The surface this binder covers is a largely hydrophobic patch of strands and a neighboring helix, bordered by loops rich in charged side chains. It belongs to a glycoside hydrolase family 97 C-terminal domain-containing protein from Bacteroides thetaiotaomicron.

Target sequence: MQTLFWYDKPSFYNNEPEITFFENLPTVFDDSTVLLGEPGKQVFMARRKKDDWFVGGITNNNGSNEIITLNFLEPDKTYLAIVYTDDENERTSTHVKCSSFLTDSSQQMKFKLKPSGGVAIHFVPVMRGERIKYKKYKGQWL

Starting binder, a nanobody of 113 residues: QVQLQESGGGLVQPGGSLRLSCAASGTPMNNFAVGWYRQAPGKERELVASIYFMNATRYAESVEGRFTISRDNVKNTLYLQMNSLKPEDTAMYYCRDQLSDSWGQGTQVTVSS

Co-folded model of the target and the binder:
């Protein structure tokens, strides 16, 4: 199950960005937790390295709409979420959409996962001044 | 383990420019999170700029609009273009591969008339 989080789409992709993302994730994390997991349907995992969190999620060959809670994030701390999802408008399988939002532990993020699809998220603590630079996540489906 | 070596520092007048380089060896820099940090005398090391997977970039508020982070995957080198330099930018500048927590030795930037 764990090895399937970030390698579930190899036959669909013929280029390095998605493979490079999954192959370059840390192999040793400081913390780990399951966010969602129904055997045969989907799984989402959150993992921490130092002050950063990394989330990976995959769905089965039927796809699914998933909502994750961000309560694994440190309370009272704002994060920039760098979200990598499949590009809806891209004909090639090599493109991944990258979006960034402010968020915190009190919010939920919503994802429409295509059949055999996935998502990756990198959460970094915000720096001074970034609260006015980026838009907050507003509950839209990603 | 990646080994990092900074260069390009020096003495420059206010309003001048410098370009810092960070060459990686041993292994390539990871594509996930690499960046520049700086430490002025008597202060803690602070983030200046980072570049993430798919070239998402972040900048400290004090340098935004003046500094540009970039990388050259062929040369396995990270860059920091510093324009409109101010005396407050005087510091030792370090390159970091965040996920391996690897640091270079640093290069000194001094902005003084």
């Amino acid at each position: 199950m764990q090895t399937l989080f970030w390698y579930d789409k190899p036959s669909f992709y013929n280029n390095e960005p998605e493979i490079t993302f999954f192959e370059n994730l840390p192999t040793v994390f400081d913390d780990s937790t399951v966010l969602l997991g129904e055997p045969g349907k989907q799984v989402f995992m959150a993992r921490r390295k130092k002050d950063d969190w990394f989330v990976g999620g995959i769905t089965n060959n039927n796809g699914s709409n998933e909502i994750i809670t961000l309560n694994f994030l440190e309370p009272d701390k704002t994060y920039l979420a760098i979200v990598y999802t499949d590009d809806e408008n891209e004909r090639t399988s090599t493109h991944v959409k990258c979006s960034s939002f402010l968020t915190d532990s009190s919010q939920q993020m919503k994802f429409k996962l295509k059949p055999s699809g996935g998502v990756a998220i990198h959460f970094v603590p915000v720096m001074r001044g970034e609260r006015i630079k980026y838009k907050k996540y507003k509950g839209q489906w990603l | 383990q990646v080994q990092l070596q900074e260069s390009g520092g020096g003495l420059v007048q206010p309003g001048g420019s410098l370009r810092l380089s960070c060459a990686a060896s041993g292994t390539p820099m990871n594509n996930f999170a690499v960046g520049w940090y700086r430490q002025a005398p008597g202060k803690e090391r602070e983030l200046v700029a980072s570049i993430y997977f798919m070239n998402a970039t972040r900048y400290a508020e004090s340098v935004e609009g003046r500094f540009t982070i970039s990388r050259d995957n062929v040369k396995n080198t990270l860059y920091l273009q510093m324009n409109s330099l101010k005396p407050e930018d005087t510091a030792m500048y370090y390159c970091r591969d965040q996920l391996s927590d690897s640091w270079g030795q640093g290069t000194q930037v001094t902005v003084s008339s």

All structures and binding changes here are a computer's predictions, not laboratory observations. Numbering runs sequentially along each chain, without an antibody scheme. Mutated residues are always the binder's, and the residues they contact are the target's. Each mutant is built on and compared with the baseline, the best design so far.

Q: Phe53 in CDR2 rests against the target's Thr20, Phe21 and Tyr84, with a backbone hydrogen bond to Tyr84. Leu99 in CDR3 lies on Pro26. Is Phe53Gln + Leu99Arg predicted to improve on the baseline?

A: No, it is a step backward, and no reliable binding pose emerges. Both mutations put polar groups where hydrophobic ones meet the target, so either could be responsible.

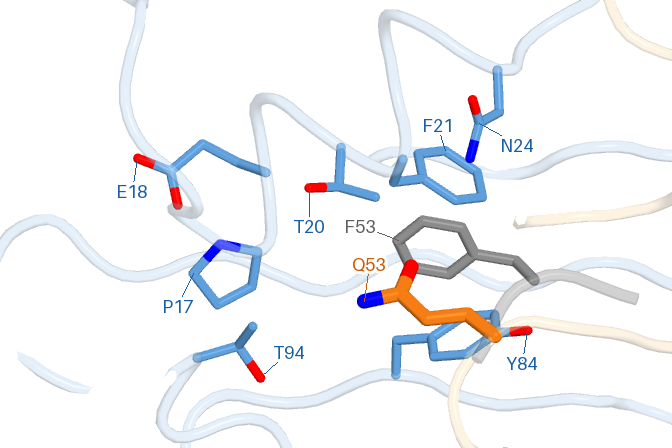
Phe53Gln, with the old side chain in gray, the new in orange, and target residues including Thr20, Phe21 and Tyr84 in blue. Only one of the repeated predictions is pictured each time, with dashes for its possible hydrogen bonds; some don't hold up in repeat predictions, and the text doesn't count them.

Q: Asn30 in CDR1 only grazes the target's Asn24, as Tyr59 in CDR2 does Met127 and Lys133. Might Asn30Tyr + Tyr59Leu bind more poorly?

A: No, similar binding is expected, and the baseline stays. Tyr30 finds no lasting partner and Leu59 keeps the same faint contacts, suggesting that both are peripheral in this pose.

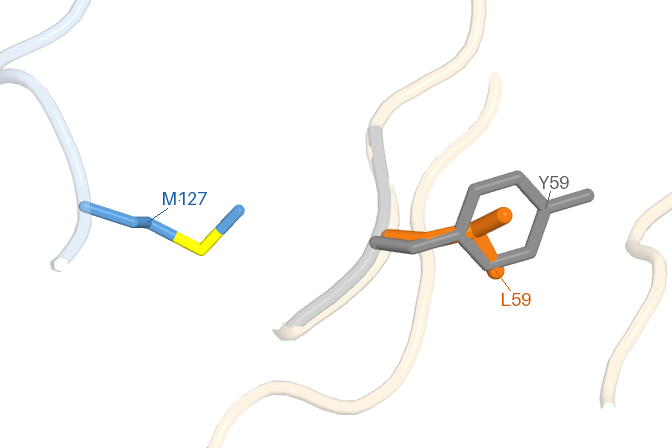
Tyr59Leu beside the target's Met127.

Q: Arg58 in CDR2 lies along the target's Leu80, Val124 and Met127, hydrogen-bonds to the Pro125 backbone and forms a salt bridge with Glu130. Leu99 covers Pro26. Does Arg58Trp + Leu99Ile outperform the baseline?

A: No, it is predicted to underperform badly, and its placement is uncertain. A bulky, neutral indole cannot replace a salt bridge, though the altered branching at 99 may also matter.

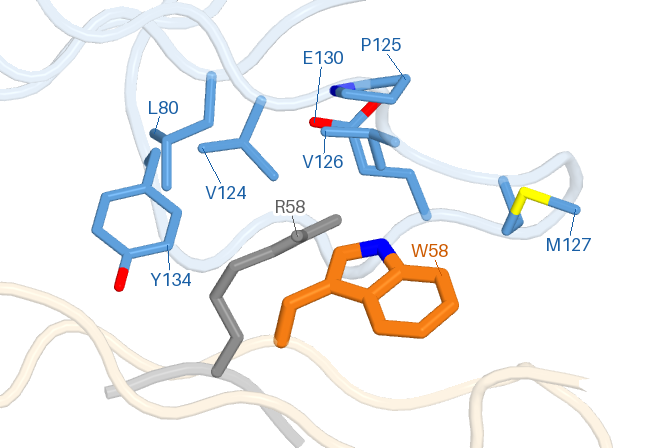
Arg58Trp among the target's Leu80, Val124, Met127 and Glu130.

Q: Tyr52 in CDR2 sits on the target's Ile82, His122 and Val124, while Phe53 meets Thr20, Phe21 and Tyr84. Weaker or stronger: the binder with Tyr52Trp + Phe53Thr?

A: Much weaker, by prediction, with no dependable pose. Tryptophan may crowd the strands, while threonine is probably too small to fill the space a phenyl ring leaves.

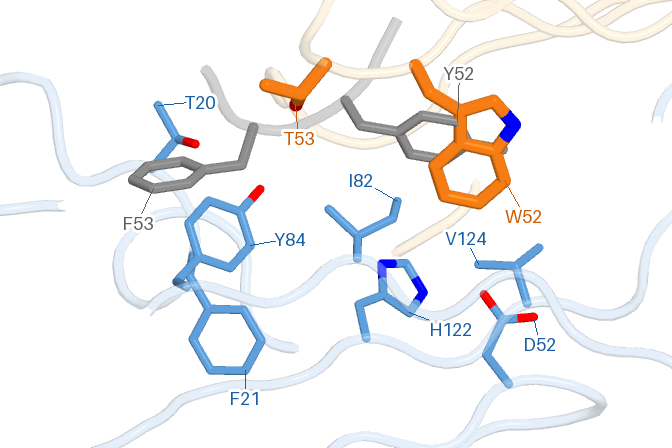
Tyr52Trp + Phe53Thr near the target's Phe21, Ile82, Tyr84 and His122.

Q: Phe53 spans the target's helix and Tyr84, and Leu99 leans on Pro26. What is the verdict on Phe53Asn + Leu99Trp?

A: Strongly detrimental in the prediction, which leaves the new contacts unresolved. Short, polar asparagine plausibly gives up hydrophobic packing, and tryptophan may fit poorly at 99.

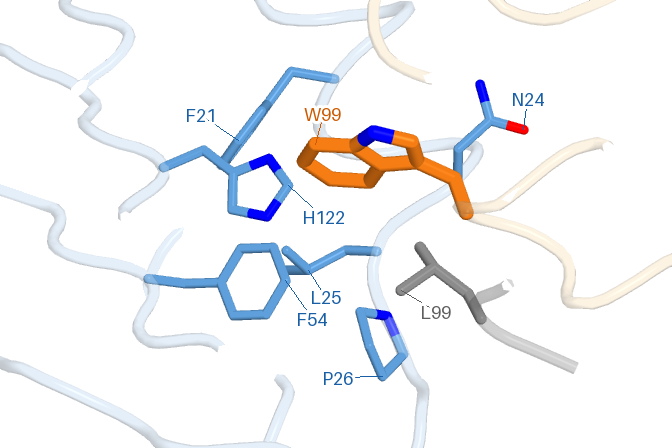
Leu99Trp near the target's Leu25, Pro26 and Phe54.

Q: Asp101 in CDR3 lies against the target's Lys50 in a salt bridge, and Phe53 touches Thr20, Phe21 and Tyr84. Is Phe53Ile + Asp101Pro predicted to be an improvement?

A: No, it loses ground and cannot be placed with confidence. Isoleucine is hydrophobic but lacks a flat ring, and proline removes a charge while constraining the backbone. Either might account for the loss.

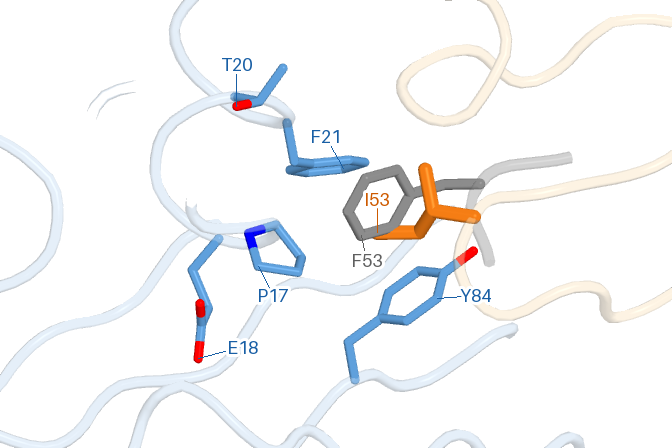
Phe53Ile beside the target's Thr20, Phe21 and Tyr84.

Q: Asn31 in CDR1 just brushes the target's Asn24, and Leu99 rests on Pro26. Might Asn31Tyr + Leu99Ser be expected to bind more poorly?

A: No, predicted binding is similar, and neither mutation is kept. Tyr31 still only brushes Asn24, while Ser99 trades the Pro26 contact for a backbone hydrogen bond to Lys49. A hydrophobic side chain at 99 therefore seems dispensable.

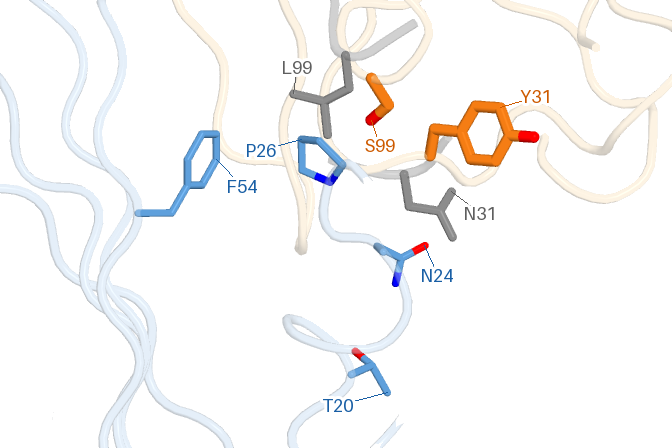
Asn31Tyr + Leu99Ser with the target's Thr20, Asn24, Pro26 and Phe54.

Q: Asn31 hardly reaches the target's Asn24, whereas Phe53 nestles against Thr20, Phe21 and Tyr84. Does Asn31Arg + Phe53Met outperform the baseline?

A: No, they are predicted to perform alike, so the baseline stands. Met53 keeps the packing and hydrogen bond with Tyr84 but leaves Thr20 and Phe21, and the binder's Phe32 loses Leu25. Arg31 adds a backbone hydrogen bond to Asn24, which may compensate.

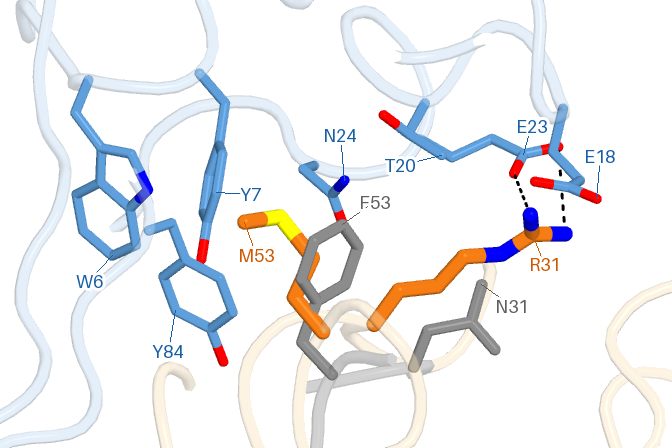
Asn31Arg + Phe53Met near the target's Thr20, Glu23, Asn24 and Tyr84.

Q: In CDR2, Phe53 and Met54 share the target's Tyr84, with Met54 also reaching Val96. Weaker or stronger: the binder with Phe53Glu + Met54Pro?

A: Far weaker binding is predicted, without a trustworthy pose. Burying glutamate's charge on a hydrophobic surface is likely costly, and proline may distort the loop.

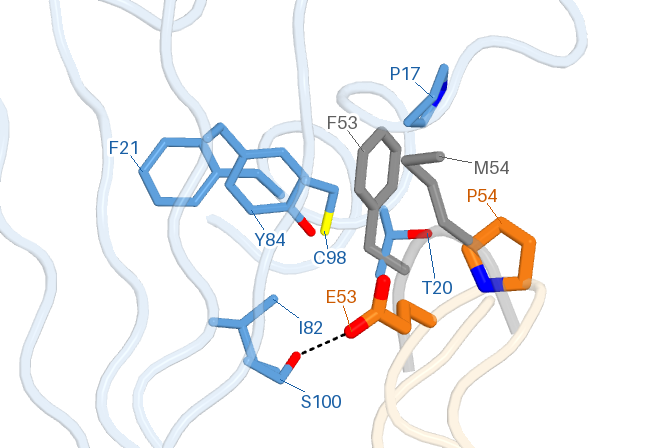
Phe53Glu + Met54Pro by the target's Phe21, Ile82, Tyr84 and Cys98.

Q: Phe32 in CDR1 fits among the target's Phe21, Leu25, Phe54 and His122, and Gln98 in CDR3 hydrogen-bonds to Asp52. What is the verdict on Phe32His + Gln98Tyr?

A: Highly detrimental, as computed, and the mutant has no clear placement. Histidine may be too polar for that cluster, and rigid tyrosine may be unable to reproduce glutamine's hydrogen bond.

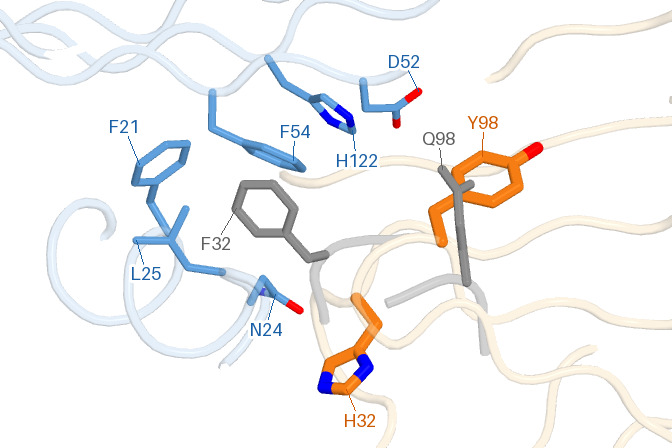
Phe32His + Gln98Tyr among the target's Phe21, Leu25, Asp52 and Phe54.

Q: Phe53 covers the target's Thr20, Phe21 and Tyr84, while Arg58 crosses Leu80 and Val124 and pairs with Glu130. Is Phe53Asp + Arg58Asn predicted to improve on the baseline?

A: No, it is a large step backward, with contacts too uncertain to describe. Aspartate probably suits the hydrophobic patch poorly, but this mutant cannot separate that effect from the shortening at 58.

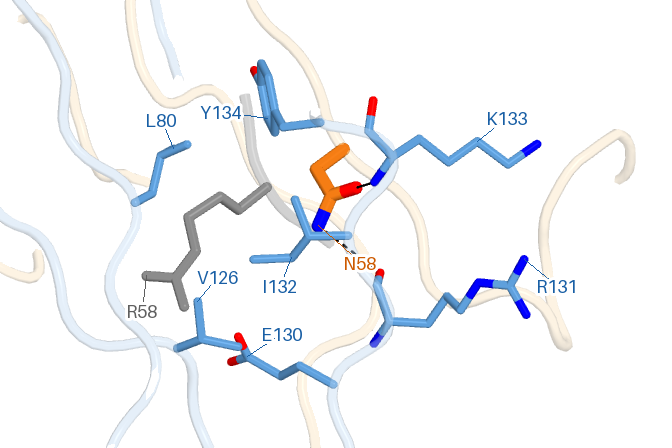
Arg58Asn near the target's Leu80, Glu130, Arg131 and Tyr134.

Q: Ala56 in CDR2 has no stable contact. Arg58 engages the target's Leu80, Val124, Pro125, Met127 and Glu130. Might Ala56Val + Arg58Asn bind more poorly?

A: No, it is expected to bind far better, and it becomes the baseline. Val56 reaches Ile82 and Cys98, while Asn58 only skims Glu130, Arg131 and Tyr134. The pose shifts: the binder's Leu47 gains contact with Glu130, and its Leu99 with Lys49 and Asp52, while its Tyr52 leaves His122 and its Asp101 loses the Lys50 salt bridge.

Valine plausibly fills a hydrophobic gap, and the shorter residue at 58 may let the binder resettle, though neither effect is isolated. Since the previous mutant also carries Arg58Asn, Phe53Asp looks the likelier cause of that loss.

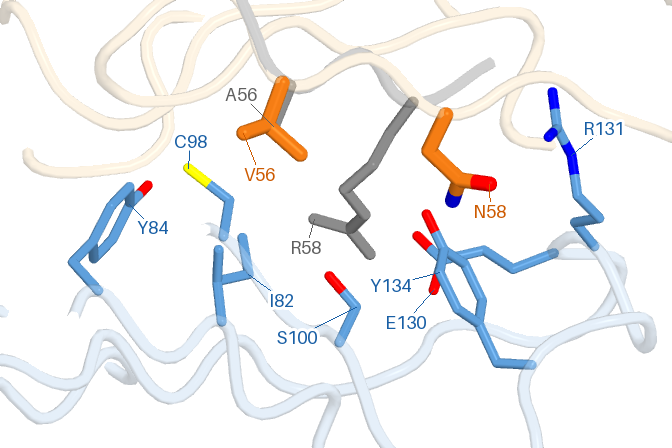
Ala56Val + Arg58Asn with the target's Ile82, Cys98, Glu130 and Tyr134.

Q: In this baseline, Asn31 hydrogen-bonds to the target's Asn24, and Asn58 lightly touches Glu130, Arg131 and Tyr134. Does Asn31Thr + Asn58Lys outperform it?

A: No, it falls far short in predicted binding. Lys58 forms a salt bridge with Glu130, hydrogen-bonds to the Pro125 backbone and touches Ile132, and a little packing appears elsewhere. However, Thr31 only grazes Thr20 and Asn24, the binder's Phe32 and Phe53 leave Asn24, and Phe53 loses its hydrogen bond to Tyr84. These losses may outweigh an attractive-looking charge pair.

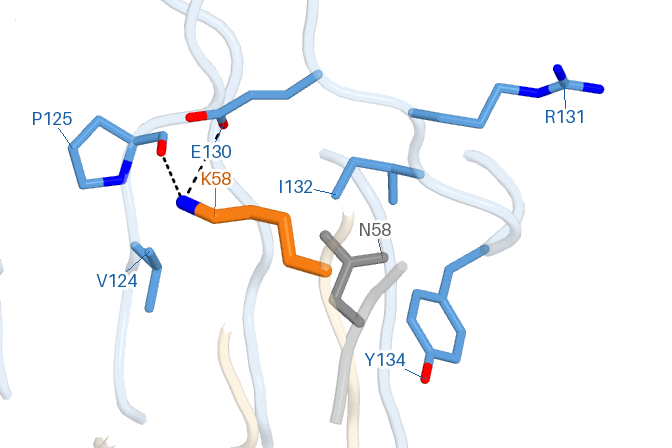
Asn58Lys beside the target's Pro125, Glu130 and Ile132.

Q: Phe32 now meets the target's Phe21, Asn24, Leu25, Pro26 and Phe54, and Val56 sits on Ile82 and Cys98. Weaker or stronger: the binder with Phe32Ile + Val56Leu?

A: Much weaker in the prediction, with no convincing pose. Both replacements are hydrophobic, so shape and size probably matter at one or both sites.

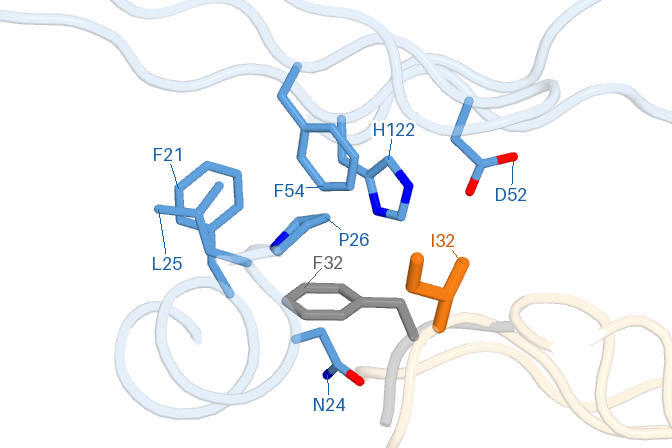
Phe32Ile among the target's Phe21, Leu25, Pro26 and Phe54.

Q: Asn31 and Gln98 hydrogen-bond to the target's Asn24 and Asp52, respectively. What is the verdict on Asn31Ile + Gln98Arg?

A: Beneficial, by prediction, and both mutations join the baseline. Ile31 lies against Asn24, while Arg98 forms a salt bridge with Asp52 and reaches Val124. The binder's Phe53 exchanges Asn24 for Pro17, its Met54 gains the target's Cys98, and its framework Glu61 makes a backbone-to-backbone hydrogen bond with Arg131. Arginine's charge and length seem well matched to an acid beside a hydrophobic residue, though Ile31 may share the credit.

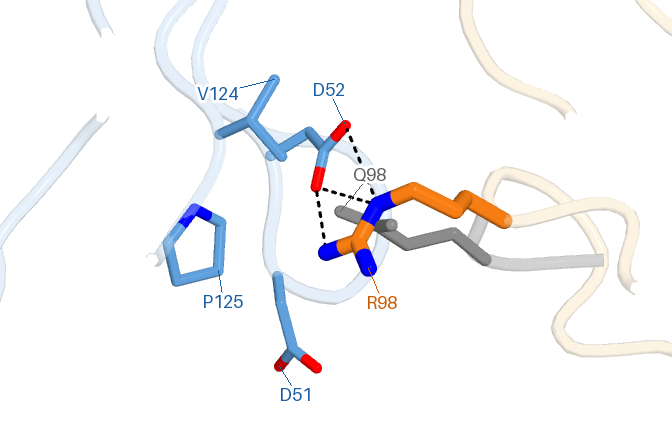
Gln98Arg with the target's Asp51, Asp52, Val124 and Pro125.

Q: Phe53 now contacts the target's Pro17, Thr20, Phe21 and Tyr84, and Tyr59 skirts Arg131 and Ile132. Is Phe53Met + Tyr59Ile predicted to be an improvement?

A: No, it is a step backward. Met53 keeps the same partners and the backbone hydrogen bond, while Ile59 brushes only Arg131. The binder's Met54 loses Val96 and its Glu61 loses the bond to Arg131. With Phe53Met tolerated in an earlier pairing, the cost may lie in these indirect changes.

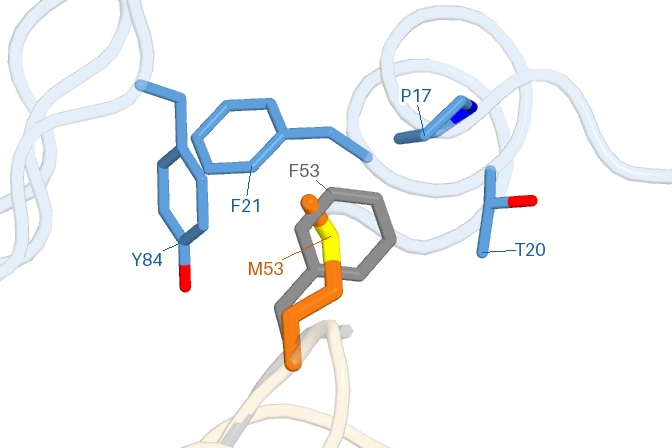
Phe53Met against the target's Pro17, Thr20, Phe21 and Tyr84.

Q: Phe53 links the target's helix to Tyr84, and Met54 stretches over Pro17, Tyr84, Val96 and Cys98. Does Phe53Ile + Met54Leu outperform the baseline?

A: No, it is predicted to underperform by a wide margin. Ile53 keeps Thr20, Phe21 and Tyr84 but loses Pro17, and Leu54 keeps only Pro17 and Tyr84. The branched side chains apparently lack the reach to cover this patch.

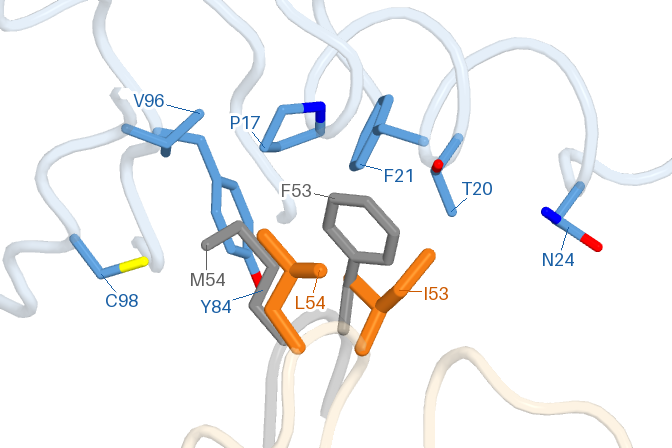
Phe53Ile + Met54Leu near the target's Pro17, Tyr84, Val96 and Cys98.

The best design overall carries Asn31Ile + Ala56Val + Arg58Asn + Gln98Arg. It is predicted to bind far better than the start, with a confidently modelled interface.

Final sequence: QVQLQESGGGLVQPGGSLRLSCAASGTPMNIFAVGWYRQAPGKERELVASIYFMNVTNYAESVEGRFTISRDNVKNTLYLQMNSLKPEDTAMYYCRDRLSDSWGQGTQVTVSS

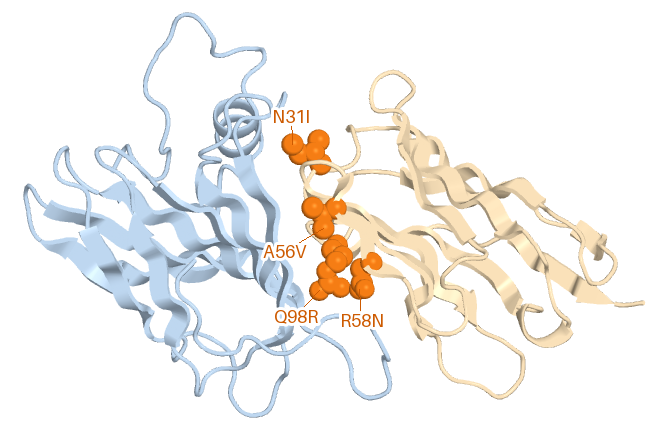
The whole final complex, with the target in pale blue, the binder in pale orange and the side chains that differ from the start as orange spheres.

Against this target, the predictions favor a closely fitted hydrophobic center. The binder's Phe32 sets an aromatic ring among the target's Phe21, Leu25 and Phe54, and its Tyr52 covers Leu80, Ile82, His122 and Val124. Its Phe53 bridges the helix and Tyr84, where it also makes a backbone hydrogen bond. A long, flexible methionine at 54 and a compact valine at 56 extend the packing around the target's Cys98.

At the rim, the favored binder has arginine at 98 facing the target's Asp52 and isoleucine at 31 against Asn24. It has a small, neutral asparagine at 58, which in the final model settles against Leu80, Ile132 and Tyr134, while its Thr57 and Glu61 make polar bonds to Tyr134 and Arg131. Binder positions 30, 31 and 99 accept some variation.

Because the mutations come in pairs, warnings about single residues remain inferences. The predictions discourage polar, acidic or beta-branched residues at binder position 53, proline at 54 or 101, tryptophan or lysine at 58, and even seemingly conservative swaps at 32, 52, 54 and 56. They favor a new salt bridge only where the central packing and its backbone hydrogen bond survive.